Biochemist: The target is a DUF3240 domain-containing protein from Halothiobacillus.

Target sequence: MTPNAVRLDLISPRELEADLTDWLTEHQPEAPLLVTHVNGHNDASRPMTIAEQVAGTLPLIRLSLTTNEETARRLLASLATDYAGSGVRWSMWPVETGRV

Starting nanobody, numbered sequentially along the chain: QVQLQESGGGLVQAGGSLRLSCAASGHTFSIRAMGWFRQAPGKEREFVGAILRGSGFTSYADSVKDRFTISRDNAKNTVYLEMNNLKPEDTAVYYCAARPESRPGPSRLERYDYWGQGTQVTVSS

Backbone model:
Amino acid sequence: MTPNAVRLDLISPRELEADLTDWLTEHQPEAPLLVTHVNGHNDASRPMTIAEQVAGTLPLIRLSLTTNEETARRLLASLATDYAGSGVRWSMWPVETGRV
Amino acid sequence: QVQLQESGGGLVQAGGSLRLSCAASGHTFSIRAMGWFRQAPGKEREFVGAILRGSGFTSYADSVKDRFTISRDNAKNTVYLEMNNLKPEDTAVYYCAARPESRPGPSRLERYDYWGQGTQVTVSS
Repeated sequence: MTPNAVRLDLISPRELEADLTDWLTEHQPEAPLLVTHVNGHNDASRPMTIAEQVAGTLPLIRLSLTTNEETARRLLASLATDYAGSGVRWSMWPVETGRV
Repeated sequence: QVQLQESGGGLVQAGGSLRLSCAASGHTFSIRAMGWFRQAPGKEREFVGAILRGSGFTSYADSVKDRFTISRDNAKNTVYLEMNNLKPEDTAVYYCAARPESRPGPSRLERYDYWGQGTQVTVSS
């Protein structure tokens, strides 16, 4: 049963992967977490190195989990405190989810 | 046990620069991050910025972005806060803090177990 299921995505500088993954595990130890490495265009999460300026992209990660909206909102409130100033962004949207 | 010692505080004119140092000693390999916090008279201690030991990733409070830079010297177990274009509202006691390996989340002061004594920074107009 997954009433009010949402997909929550966190977009983070790649350097934060281990810290943020540990943080999510601390807050949601039973939730599957997907980590995707991506390159960001037009991203201002942190200052770019010279190599990144030449490439035009920032190395980022996307951390994804599915949960309910209430839990997602609690996570986001904690994130805002624990990662203030880090450049971590979030989005969420409603989803239908299941397992085969 | 980890001990932290700040230095470099003082009086500076608005628009000036100052560099703070924080030397760490003791069981420093147990530290995940070093951070800088500040407390102005009558106000709560607030996050200024932090640096992760492993990756070197830095994060900053919005109020100091583009003016303050954190760097490190791993050989000396020392982190620095380079403060440029200082303003009177930057006047505060500045604290160095260290966060142990078990505590993710670099911006929250409750995650930091070890604290220095503080160093006064005063910015005059």

Structural biologist: All the structures and binding outcomes here come from prediction rather than measurement.

Biochemist: Should P104G be considered a downgrade from the starting design?

Structural biologist: Yes, a predicted downgrade. Pro104, in the binder's CDR3, rests against the target's helical residues Asp19, Asp22 and Trp23. With glycine, no reliable complex emerges. Losing the ring probably removes packing surface and loosens the loop.

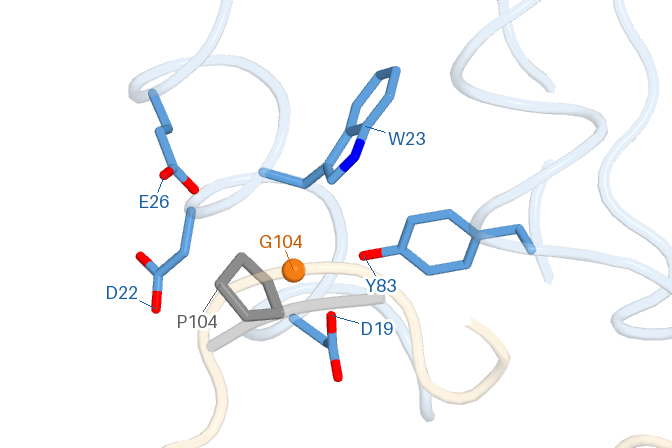
P104G beside target Asp19, Asp22, Trp23 and Glu26, with the old side chain gray, the new one orange and target residues blue. In every panel, a dashed line is a polar contact in that particular model; the text goes by what most predictions agree on, which may be fewer bonds.

Biochemist: Is P104Y a stronger or weaker binder than our working design, the original?

Structural biologist: Much weaker, as modelled, with no dependable pose. Tyrosine offers plenty of surface but lacks proline's backbone constraint, and may be too bulky against the target's Trp23.

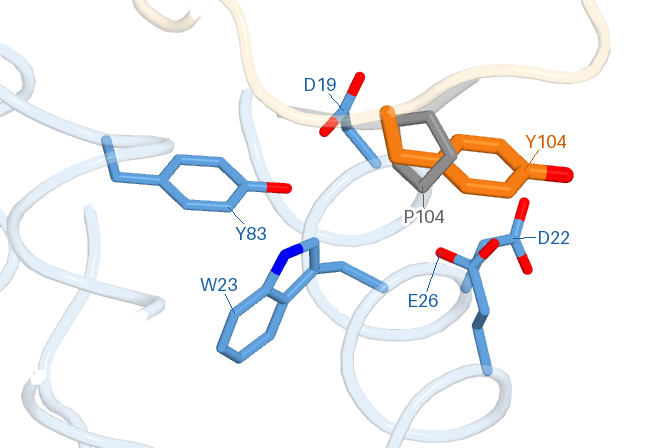
P104Y with target Asp19, Asp22, Trp23 and Tyr83.

Biochemist: Does binding survive L52R intact?

Structural biologist: No, predicted binding weakens sharply. Leu52 in CDR2 only grazes the target's Glu15, Leu16 and Asp19. Arginine might seem suited to those acids, but the variant has no clear placement. Perhaps the space cannot hold a long, charged side chain.

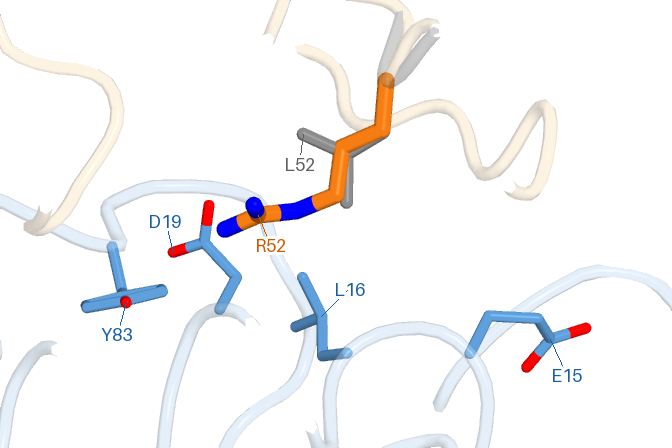
L52R overlaid on the working design's pose, near target Glu15, Leu16 and Asp19.

Biochemist: Where does F57I stand relative to the working design?

Structural biologist: Behind it in the predictions. Phe57 in CDR2 covers the target's Pro13, Glu15, Leu16 and Ser86. Isoleucine is also hydrophobic, yet its pose is uncertain, suggesting that this patch prefers a broad, flat ring.

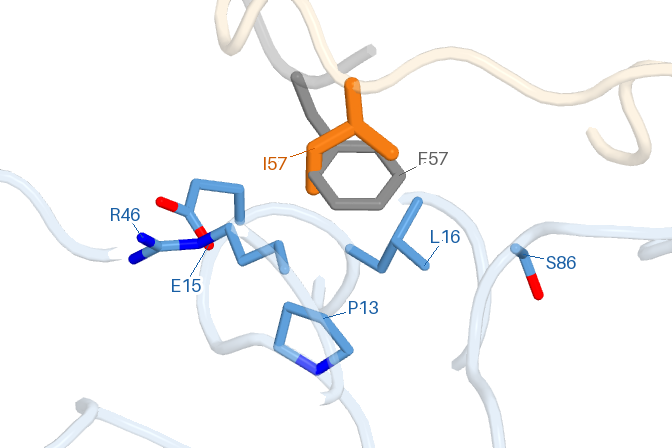
F57I with target Pro13, Glu15, Leu16 and Ser86.

Biochemist: Would ordering G105S+S107G+R108K give me a better binder?

Structural biologist: No, expect a far worse one. All three sit in CDR3. Gly105's backbone hydrogen-bonds to the target's Asp19 and Tyr83. Ser107 bonds to the backbones of target Asp82 and Ala84, while Arg108 packs against target Thr81 and forms a salt bridge with Asp82. The variant finds no convincing pose. Moving a glycine could reshape the loop, but no single mutation can be blamed.

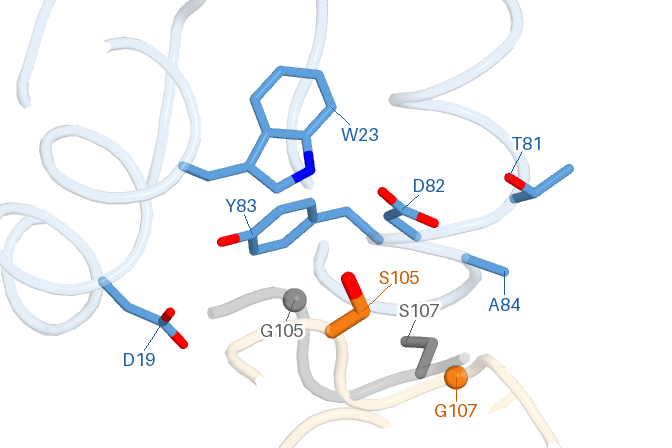
S107G and G105S with target Asp19, Asp82, Tyr83 and Ala84.

Biochemist: Is R111G a downgrade?

Structural biologist: Yes, a computed downgrade. Arg111 in CDR3 makes salt bridges to the target's Glu26 and Asp82, spanning two helical segments. Glycine has neither charge nor reach, which plausibly explains why the complex becomes uncertain.

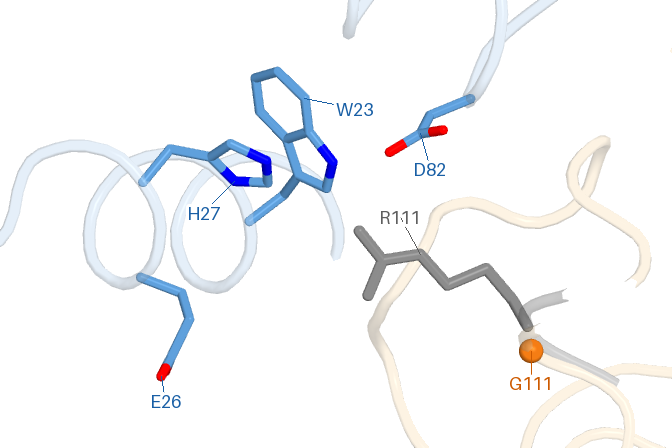
R111G with target Trp23, Glu26, His27 and Asp82.

Biochemist: Does R32H bind more strongly or more weakly?

Structural biologist: Neither, it is predicted to be about on par. Arg32 in CDR1 forms salt bridges with the target's Asp19 and Asp22. Histidine replaces them with a hydrogen bond to Asp19, and the binder's Arg108 loses its packing against target Thr81. A polar contact seems sufficient here. The working design keeps arginine.

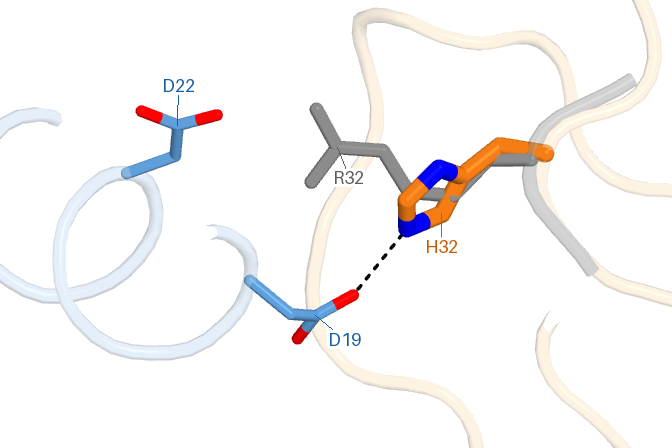
R32H with target Asp19 and Asp22.

Biochemist: Does binding come through R32A+S59D+R108H intact?

Structural biologist: No, modelled binding falls steeply, leaving no trustworthy pose. The mutations remove the binder arginines that pair with target Asp19, Asp22 and Asp82. They also add an acid in CDR2, where Ser59 touches target Ser86. A more negative binder probably suits this acidic surface poorly, though the individual effects are inseparable.

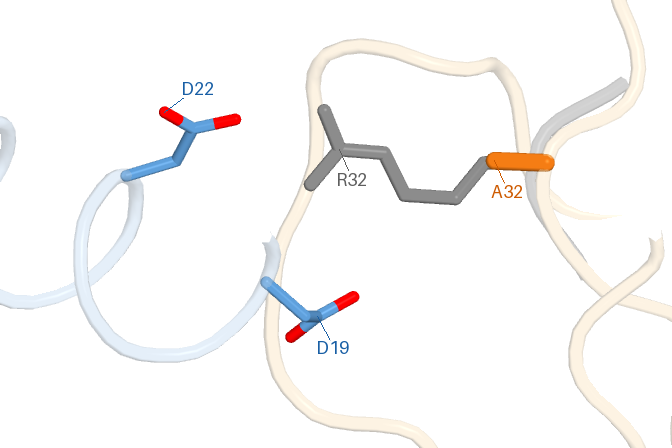
R32A overlaid on the working design's pose, beside target Asp19 and Asp22.

Biochemist: Where does F57N+S102V+P106Q stand?

Structural biologist: Far behind the working design, with no settled pose predicted. The binder loses Phe57's ring over target Pro13 and Leu16, and Pro106's ring against target Tyr83. Ser102, also in CDR3, has no lasting contact to lose. Polar replacements at two packing sites could be responsible, but neither is isolated.

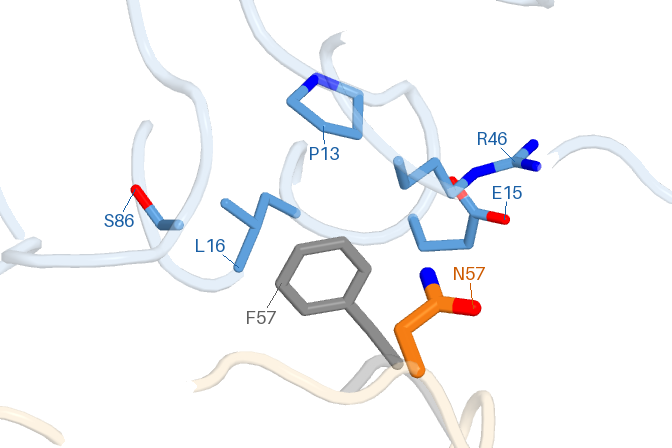
F57N overlaid on the working design's pose, near target Pro13, Glu15 and Leu16.

Biochemist: Would S55K+G105N+R108Y be a better binder to order?

Structural biologist: No, a much worse one by prediction, and its placement is unresolved. Ser55 in CDR2 lies against the target's Glu15 and hydrogen-bonds to its backbone, a fit that lysine may not reproduce. Asparagine could crowd the loop at binder position 105, and tyrosine cannot retain Arg108's salt bridge with target Asp82. Any of these might contribute.

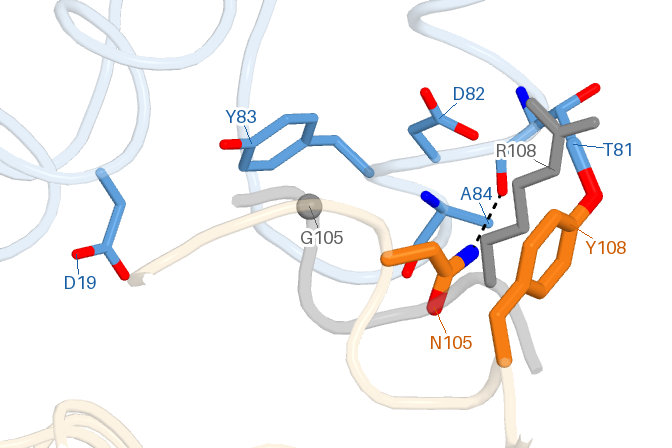
G105N and R108Y with target Asp19, Thr81, Asp82 and Tyr83.

Biochemist: Should I count R99Y as a downgrade?

Structural biologist: Yes, the prediction is a downgrade. Arg99 in CDR3 forms a salt bridge with the target's Asp19, whereas tyrosine yields no reliable complex. Charge and shape both change, so this does not establish that the bridge is needed.

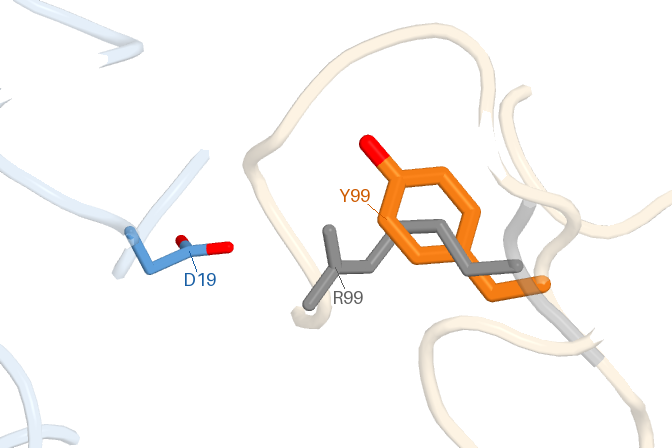
R99Y with target Asp19.

Biochemist: And R99T, stronger or weaker?

Structural biologist: Far weaker, as computed, again without a clear pose. Threonine also gives up the bridge to target Asp19. Being short and branched near the backbone, it may support CDR3 poorly, but the contacts cannot settle that.

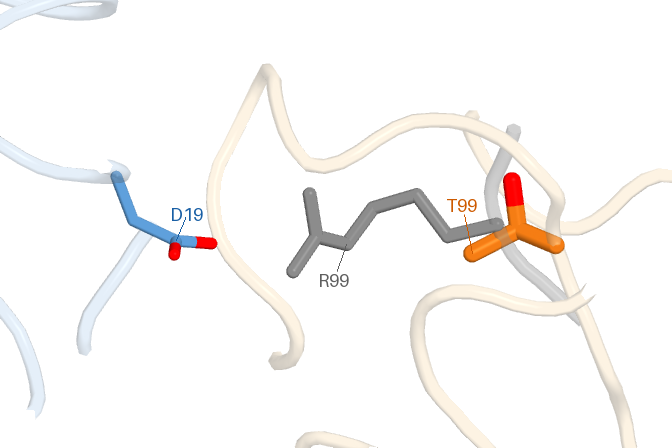
R99T with target Asp19.

Biochemist: Does binding survive G54R+S59Y+R108N?

Structural biologist: Yes, and predicted binding improves. Tyr59 packs against the target's loop at Gly85 and Ser86, where serine reaches only Ser86. Asn108 still lies against target Thr81 and Asp82, with a hydrogen bond to Asp82 replacing the salt bridge. Arg54 in CDR2, like the glycine before it, makes no persistent contact.

Elsewhere, the binder's Pro106 gains packing against target Asp19, its Arg32 loses the bridge to that residue, and its Phe57 leaves target Ser86. Tyrosine's wider coverage may help, but the credit belongs to the combination. All three mutations enter the working design.

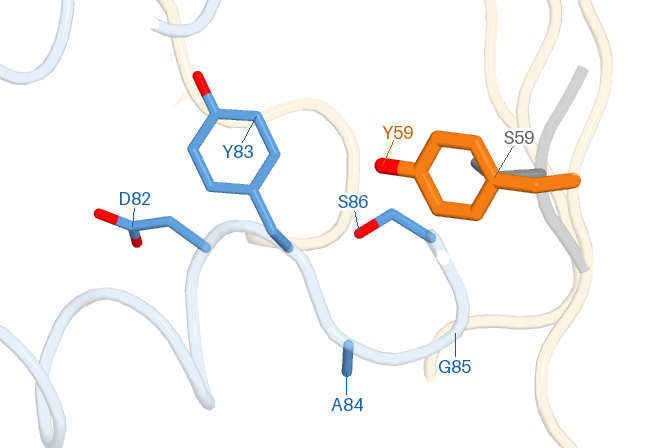
S59Y with target Ala84, Gly85 and Ser86.

Biochemist: Where does F57M+Y59R+P104A stand against this new working design?

Structural biologist: Far behind in the modelling, with no credible pose. The binder loses three rings: Phe57, now against target Pro13, Glu15, Leu16 and Arg46; Tyr59, against target Gly85 and Ser86; and Pro104, against target Asp19, Asp22 and Trp23. Flexible or small replacements probably fit these surfaces less well, though their shares are unknown.

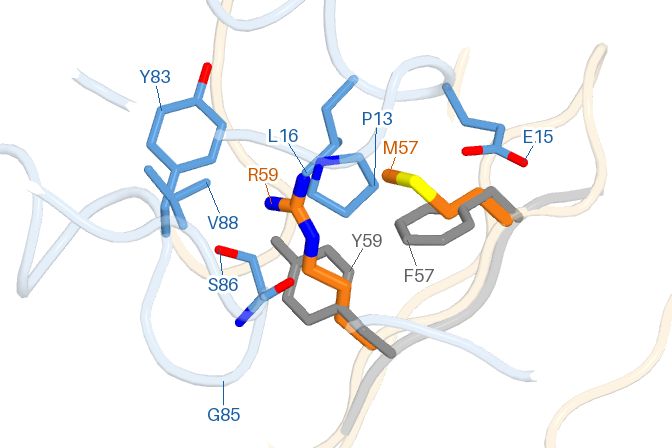
Y59R and F57M overlaid on the working design's pose, near target Pro13, Leu16, Gly85 and Ser86.

Biochemist: Would ordering Y59S+S107Q+N108R improve on what I have?

Structural biologist: No, it is expected to bind far worse, and its pose is uncertain. Two mutations restore starting residues, giving up Tyr59's packing and Asn108's hydrogen bond. The third puts glutamine where Ser107 nestles against target Tyr83 and Ala84 and pairs with the backbone of Asp82. Crowding there is plausible, but it is not separated from the reversions.

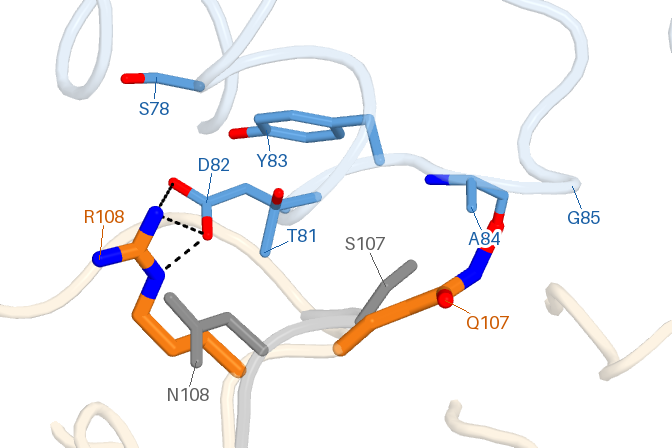
S107Q and N108R with target Thr81, Asp82, Tyr83 and Ala84.

Biochemist: Is R99L a downgrade from the working design?

Structural biologist: No, a large predicted upgrade, and it is carried forward. Leucine gives up the salt bridge to target Asp19 and makes no steady target contact itself. The binder's Arg32 regains its bridge to Asp19, and its Arg111 adds packing against target Asp82. Meanwhile, binder Pro104, Gly105 and Pro106 lose their Asp19 contacts.

These exchanges do not clearly explain so large a gain. Leucine may support the loop better than tyrosine or threonine while easing crowding among arginines. However, those two substitutions are made in the starting design, so the background could also matter.

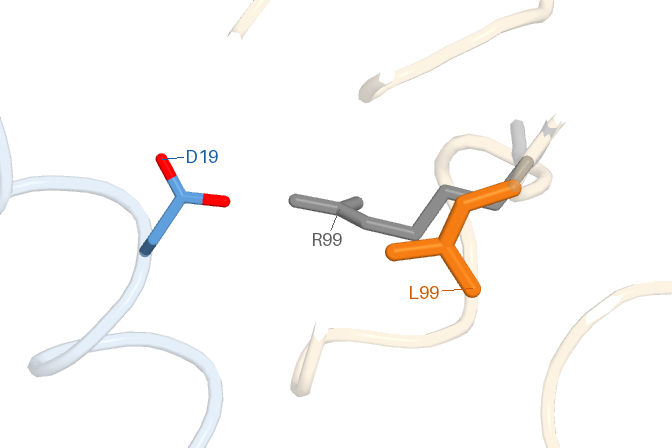
R99L with target Asp19.

Biochemist: Which design is best overall?

Structural biologist: The one carrying G54R+S59Y+R99L+R108N. It has a confidently modelled interface and is predicted to bind far better than the start.

Final sequence: QVQLQESGGGLVQAGGSLRLSCAASGHTFSIRAMGWFRQAPGKEREFVGAILRRSGFTYYADSVKDRFTISRDNAKNTVYLEMNNLKPEDTAVYYCAALPESRPGPSNLERYDYWGQGTQVTVSS

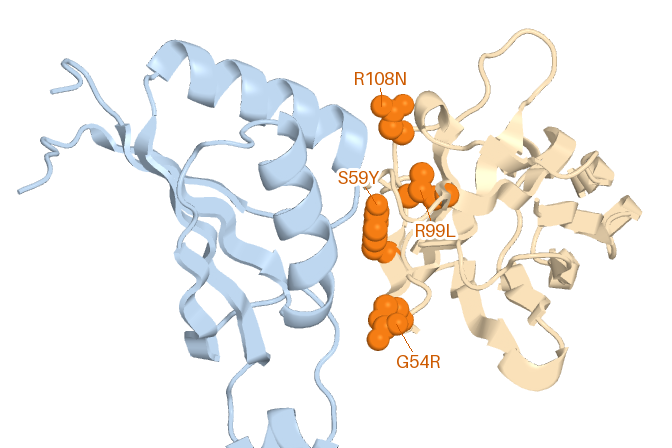
The whole final complex, with the target pale blue, the binder pale orange and side chains that differ from the start as orange spheres.

Biochemist: What does this target want from a binder?

Structural biologist: The predictions favor polar partners for its acids and close packing beside them. On the binder, that means Arg111 reaching target Glu26 and Asp82, and arginine or histidine at position 32 facing target Asp19.

In CDR3, they favor Pro104 against target Trp23. The best design also keeps compact Gly105, Pro106 and Ser107 along target Asp82 to Ala84, with Asn108 bonding to Asp82, although these positions are varied only in combinations. Leucine is favored at binder position 99, apparently for an indirect effect.

In CDR2, they favor Leu52 beside target Asp19 and aromatic Phe57 over target Pro13 and Leu16. Tyr59 covers target Gly85 and Ser86 as part of a beneficial combination, and Ser55 stays against target Glu15.

They disfavor replacing the binder's Pro104 or Phe57, removing Arg111's side chain, or putting tyrosine or threonine at position 99. Positive charge is no general answer to this acidic surface: arginine at binder position 52 fares badly, and the best design gives up two of its original salt-bridging arginines.